Substitutions in a minibinder against a DUF83 domain-containing protein

The target is a DUF83 domain-containing protein from Gammaproteobacteria.

Target sequence: MLLLQVSELLAEAEALNVHGLMFQHIALCETRAWLHYYRIDCAHLNRHIQAGILLHETAYEGEASQPFWGFGIHPDCLDNDKREVSEVKKSKSHESASIAQLRFYLAVLVHTTQQEWSGVLRYPKSRRIKRIVFDVDAQTAFIQDFERIKQVIACFSPPAKIEQPLCQNCSYRIVCWQKSTEDWDY

Its site combines helical residues, including W34, Y38, L45, I174 and V175, with loops around N17, I40 and F156 to K161. The binder, 65 residues long, meets it mainly through helices 2 and 4.

Starting binder: SLLDKVSEVIKSMTPEQREAALIVINAIAAVPEESDEEEKKSPKGLTKEERIAPLLSVLQWIQQQ

Co-folded model of the target and the binder:
């Protein structure tokens, strides 16, 4: 029953142009997710992004893309033999956002292949992995995440901002808090 | 008109708010050049009109801060 609901929501997600990055953003901040969805792009103001972080994300997404996904998933690694989808992280910061993105990948892979898949977060620096299964709890979390995305993008204006530690390095800081790019240069 | 409404909102902004507003305007204005027709053939992509629609609401949201 939940897998049928997941499949129905995937069709709706595709129609709304909602993909893995939105699941990552909604886990971080509703305001960030809204601004991203409506393509308010502040990436050019963040020196870390301009200096290479954005290129790194783009290179991994393009390199990992497979023609069979249909829903525009861009995992770092895909292992068809083990039925594993992986994301590679440099640190444990914002792990819940990475897990939310992997749940979307799992939803797509289970829907399109009708087979069981597992997600893997890989932390090469510490040589750790975290394994994610697409069980009832993960399916429920995916459904809740997508419903929250729909509520956010239906808003006429961005959600009320909430100050969080992530705001200090957020590419949308100048839009939300009107704090200059000079704060980011140092 | 949209231009008149935008001008009115901008008039009430601080210099810091105007900097943020310029970023939003430039982000929306920069859309057209990259393969827009192929991206817009897909019902999955946001149209130019859909991207412009939030302009006034974002500017008002910045102003209210």
């Amino acid at each position: 029953m939940l897998l049928l609901q997941v499949s129905e929501l995937l069709a709706e997600a595709e129609a709304l142009n909602v993909h893995g990055l939105m699941f990552q953003h909604i886990a971080l901040c509703e305001t960030r997710a809204w601004l991203h969805y409506y393509r308010i792009d502040c990436a050019h103001l963040n020196r870390h992004i301009q200096a290479g972080i954005l290129l790194h994300e783009t290179a991994y997404e393009g390199e990992a893309s497979q023609p069979f996904w249909g829903f525009g998933i861009h995992p770092d690694c895909l292992d068809n033999d083990k039925r594993e989808v992986s994301e590679v992280k440099k640190s444990k910061s914002h792990e819940s956002a990475s897990i939310a993105q992997l749940r979307f990948y799992l939803a797509v892979l289970v829907h399109t292949t009708q087979q069981e898949w597992s997600g893997v977060l890989r932390y090469p620096k510490s040589r750790r992995i975290k394994r994610i299964v697409f069980d009832v709890d993960a399916q429920t979390a995916f459904i809740q995440d997508f419903e929250r995305i729909k509520q956010v993008i239906a808003c006429f204006s961005p959600p009320a901002k909430i100050e969080q530690p992530l705001c200090q390095n957020c590419s949308y800081r100048i839009v939300c808090w009107q704090k200059s790019t000079e704060d980011w240069d140092y | 008109s949209l231009l008149d409404k935008v001008s009115e909102v901008i008039k009430s902004m601080t210099p810091e708010q105007r900097e943020a507003a310029l970023i939003v305007i430039n982000a929306i204005a920069a859309v057209p050049e990259e393969s827009d027709e192929e991206e817009k053939k897909s019902p999955k992509g946001l149209t130019k009109e859909e991207r412009i629609a939030p302009l006034l609401s974002v500017l008002q949201w910045i102003q209210q801060q």

Every structure and binding outcome here is computed, not measured. Each round is compared with the reference, the best design so far, and all substitutions are in the binder.

Round 1. On this prediction, V24A would make binding weaker. In helix 2, V24 rests against the target's I40 and V175, whereas alanine only grazes I40. The binder shifts, and its W61 loses a hydrogen bond to the backbone of target P158. Valine's extra methyl groups probably help fill this hydrophobic patch. The starting design remains the reference.

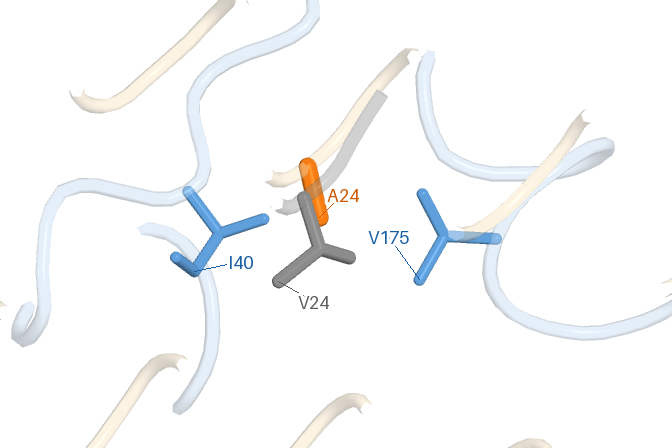
V24A beside target I40 and V175, with the old side chain gray, the new one orange and target residues blue. Here and below, any dashes link polar atoms that lie close in one sampled model; only those that persist from model to model count as bonds in the text.

Round 2. P54R is expected to strengthen the complex. The helix 4 proline touches target W34 and Y38; arginine lies against Y38 and F156, and a shift brings binder A53 to F156 too. Arginine's long, flat-tipped side chain suits aromatic surfaces, and removing proline may also steady the helix. P54R enters the reference.

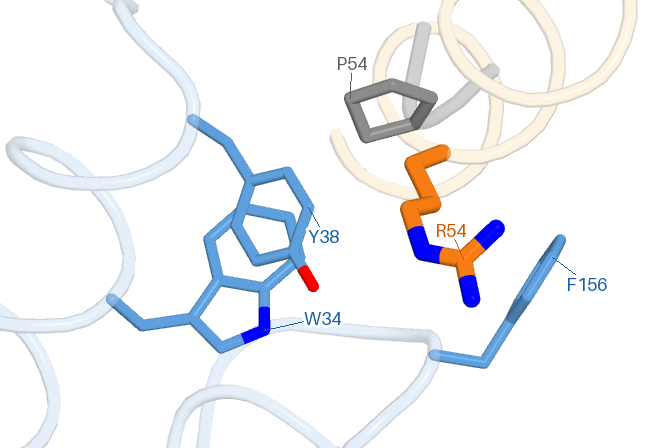
P54R with target W34, Y38 and F156.

Round 3. If I62P is applied, binding is predicted to fall sharply. I62, late in helix 4, contacts target Q178, but the variant has no reliable pose from which to read new contacts. Proline lacks a backbone amide hydrogen and plausibly disrupts this end of the helix. The substitution is dropped.

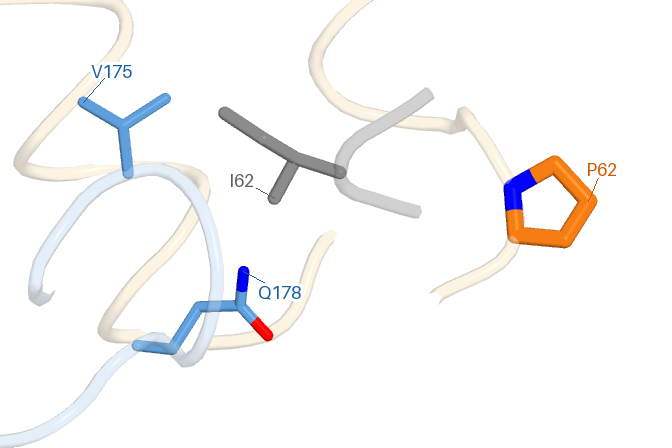
I62P laid onto the earlier design's pose, with target V175 and Q178.

Round 4. Our model suggests that Q17S has little effect on recognition. Q17 in helix 2 leans on target Q178, which the shorter serine hardly reaches. As the binder shifts, its P43 meets target Y37 and Y38. The glutamine contact may be dispensable, or these gains may offset its loss. The reference is unchanged.

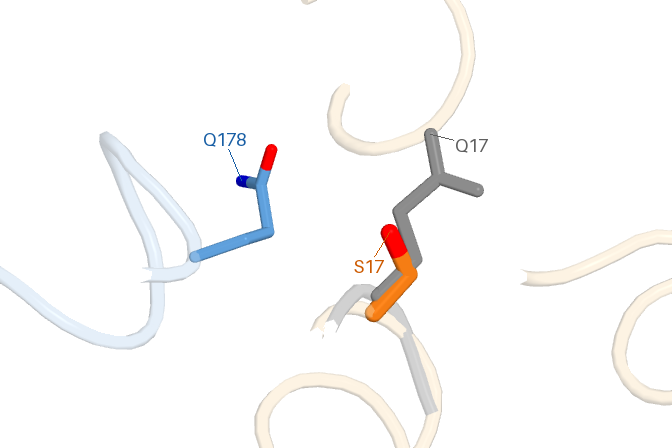
Q17S with target Q178.

Round 5. For the I23L variant, predicted binding is weaker than that of the reference. I23 in helix 2 touches target C42, L45 and I174; leucine keeps only I174. The binder moves, separating its A53 and S57 from target F156 and S157. The two side chains are equally large, so shape seems to matter more here than hydrophobicity alone. Isoleucine stays.

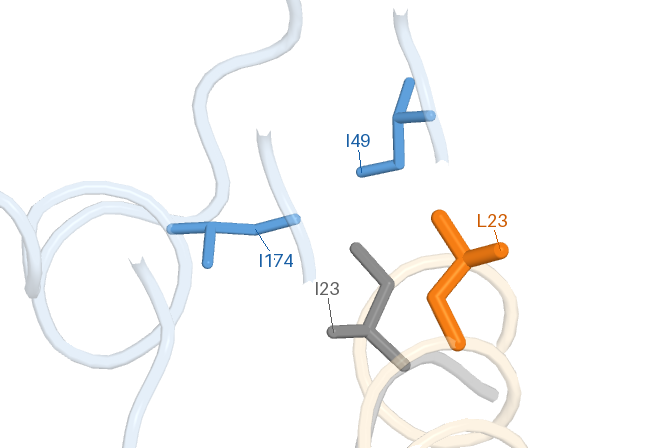
I23L with target I49 and I174, the old binder laid onto the new pose.

Round 6. On this prediction, E19W would weaken binding. Both side chains reach from helix 2 to target I174, but the pose changes. Binder I28 and V31 gain target I40 and R39, while binder I23, A53 and S57 lose L45, F156 and S157. The bulky ring may push the binder into a poorer fit, and it is not retained.

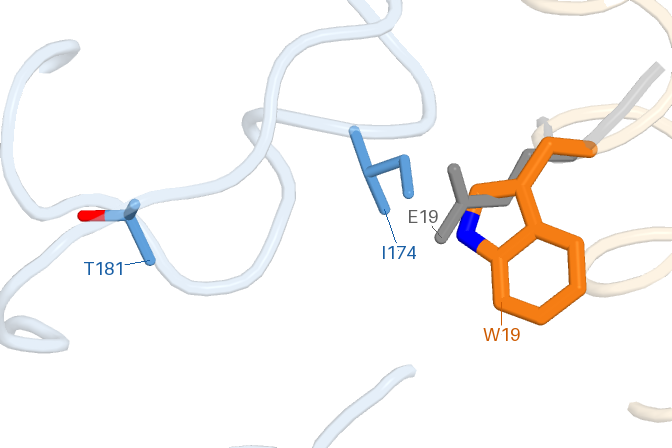
E19W with target I174 and T181.

Round 7. I62F is expected to leave the complex about as strong as before. Phenylalanine preserves the contact with target Q178, and the shifted pose adds backbone hydrogen bonds to K161 and Q178, with no net gain. Together with round 3, this suggests that position 62 accepts a larger side chain provided the helix is preserved. The reference keeps I62.

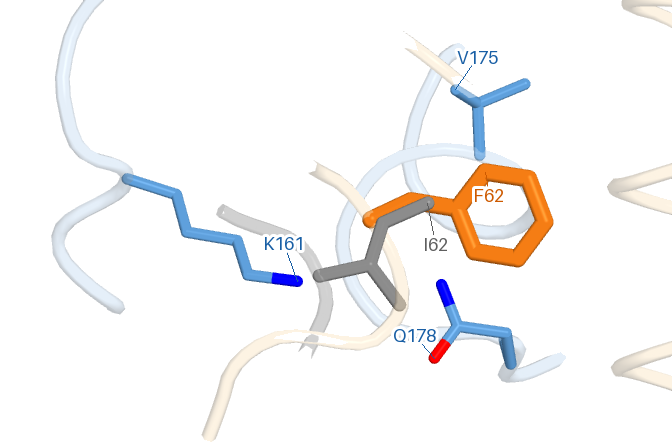
I62F with target K161, V175 and Q178.

Round 8. With I23P applied, binding is predicted to go up. Unlike leucine, proline holds on to target C42 and L45, and it exchanges I174 for V175. Binder A20 gains target Q178 and binder I62 gains V175, although W61 loses its hydrogen bond to target P158. Proline usually strains a helix, but its compact ring may fit this surface well enough to compensate. I23P joins P54R in the reference.

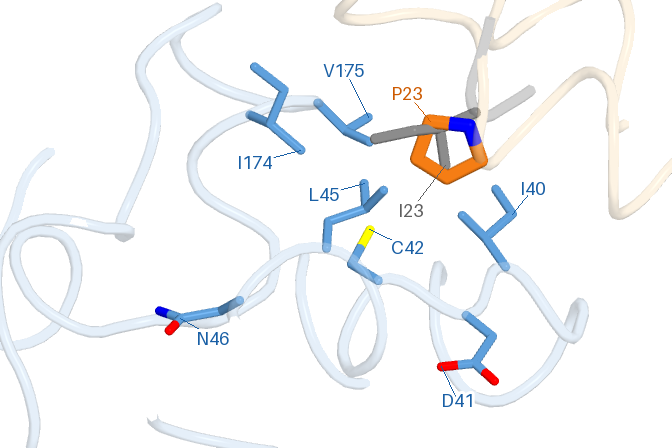
I23P with target I40, D41, C42, L45, N46, I174 and V175.

Round 9. Our model suggests that V58L makes little difference to recognition. From helix 4, valine contacts target W34, I40 and P158, and leucine adds L35. Meanwhile, binder V24, A27 and L55 lose touch with I40. The longer side chain appears to redistribute hydrophobic packing without improving it, so V58 stays.

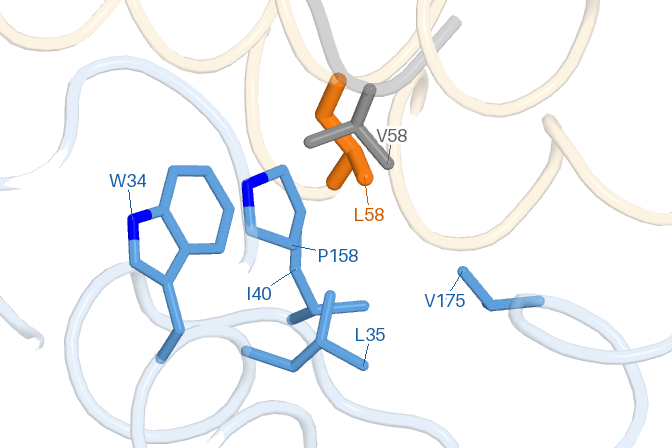
V58L with target W34, L35, I40, P158 and V175.

Round 10. The K40S variant has predicted binding on par with the reference. Binder K40, in helix 3, has no persistent target contact, and serine merely brushes target N17. Its length and charge probably contribute little at this edge of the interface. The substitution is not adopted.

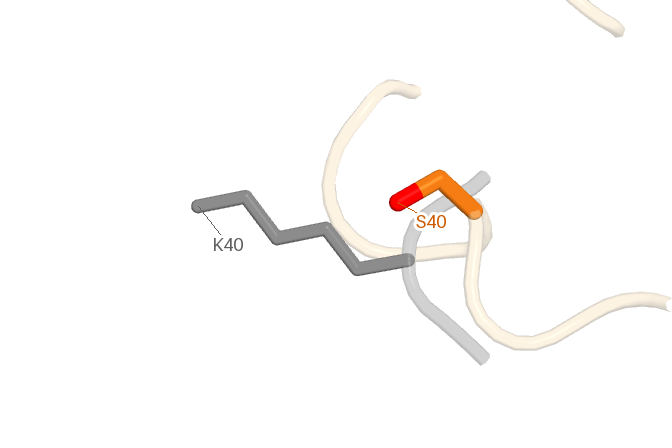
K40S, with no target residue close enough to be drawn.

Round 11. On this prediction, A27Y+A53V would make binding much weaker. In helix 2, A27 sits against target I40, whereas tyrosine lies against L45; in helix 4, position 53 touches target F156 either way. Binder P23 also loses target V175, and binder V24 loses I40. Crowding by tyrosine is plausible, but this pair cannot separate the two effects. Neither substitution is kept.

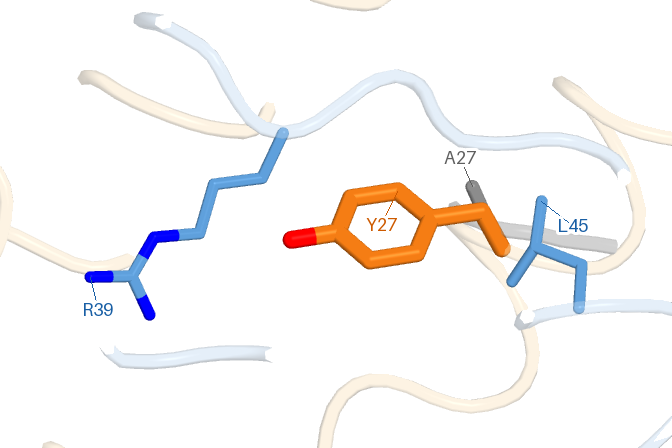
A27Y with target R39 and L45, the old binder laid onto the new pose.

Round 12. A27D is expected to weaken the complex greatly. Aspartate forms a hydrogen bond to the backbone of target D41, but binder positions 27 and 24 both lose target I40. A charged group beside a hydrophobic side chain and an acidic one probably costs more than that bond returns. A27 remains, and both rounds are consistent with a preference for something small and nonpolar.

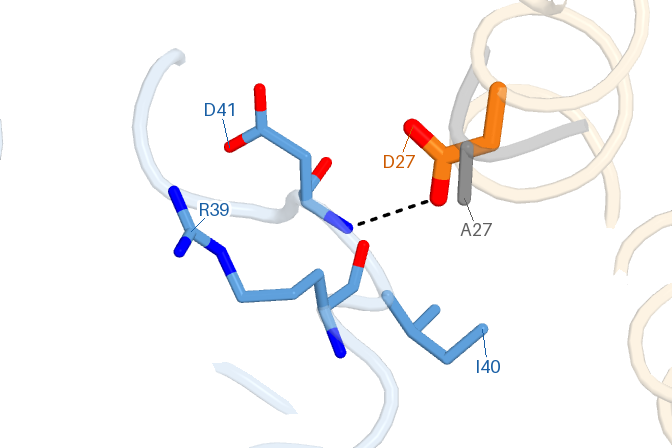
A27D with target R39, I40 and D41.

Round 13. If S57T+W61R is applied, predicted binding rises. In helix 4, threonine keeps serine's contact with target F156 and replaces a hydrogen bond to S157 with packing. Tryptophan touches target T31, P158, K161 and C176; arginine retains only P158 of these, but hydrogen bonds to the backbone of P158 and P159. Binder V24 also regains target V175. Arginine is a good donor for a loop's exposed carbonyls, though neither substitution is tested alone. Both enter the reference.

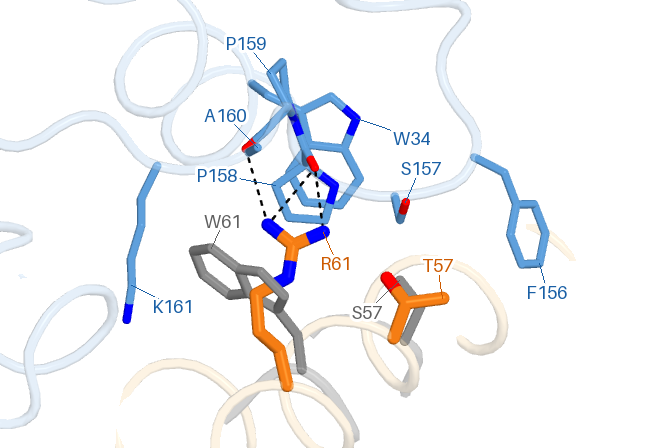
S57T+W61R with target W34, F156, S157, P158, P159, A160 and K161.

Round 14. Our model suggests that V31I leaves recognition essentially unchanged. Neither side chain at this loop position makes lasting contact with the target, so the added carbon probably has nothing to grip. Binder V24 loses target V175 without an evident penalty. The reference keeps V31.

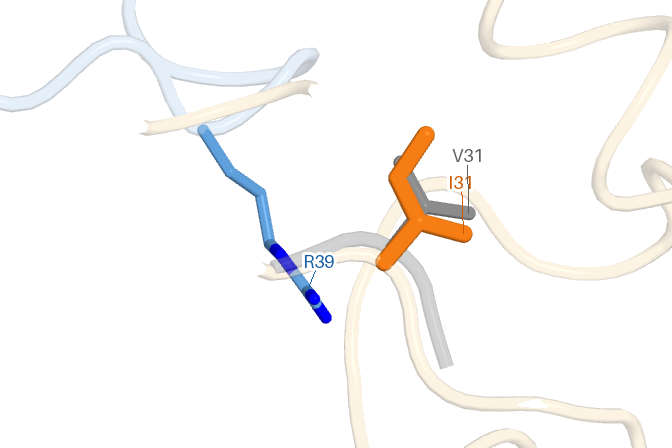
V31I with target R39.

Round 15. Predicted binding of the K44R variant is comparable to that of the reference. The loop lysine touches target A15 and N17; arginine instead reaches L16, Y37 and I153, with a backbone hydrogen bond to Y37. Both are long and positively charged, and the two arrangements appear interchangeable. K44 stays.

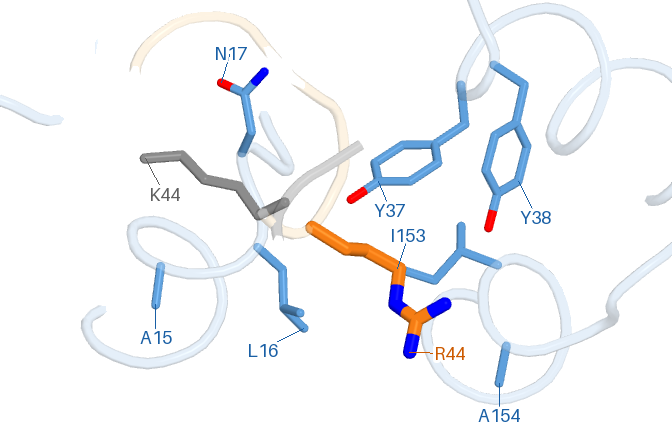
K44R with target A15, L16, N17, Y37, Y38, I153 and A154.

The best design overall is the round 13 reference, I23P+P54R+S57T+W61R. Its interface is modelled with confidence, and its predicted binding is far stronger than that of the starting binder.

Final binder: SLLDKVSEVIKSMTPEQREAALPVINAIAAVPEESDEEEKKSPKGLTKEERIARLLTVLQRIQQQ

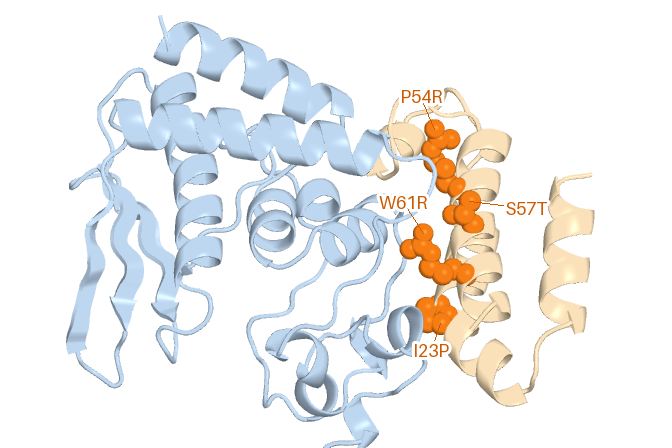
The final complex, with the target pale blue, the binder pale orange and side chains that differ from the start as orange spheres.

For this target, the predictions favor compact nonpolar side chains on binder helix 2: proline at 23 against target C42 and V175, valine at 24 against I40 and V175, and alanine at 27 against I40. On helix 4, they favor arginine at 54 along the target's aromatic W34, Y38 and F156, and valine or leucine at 58 against W34, I40 and P158. They also favor threonine at 57 paired with arginine at 61, engaging the target loop from F156 to P159 through packing and hydrogen bonds to its backbone.

Binder positions 17, 31, 40 and 44 tolerate the substitutions tried, and 62 takes isoleucine or phenylalanine. The predictions argue against tryptophan at 19, leucine at 23 and alanine at 24, and most strongly against aspartate at 27, proline at 62 and the A27Y+A53V pair.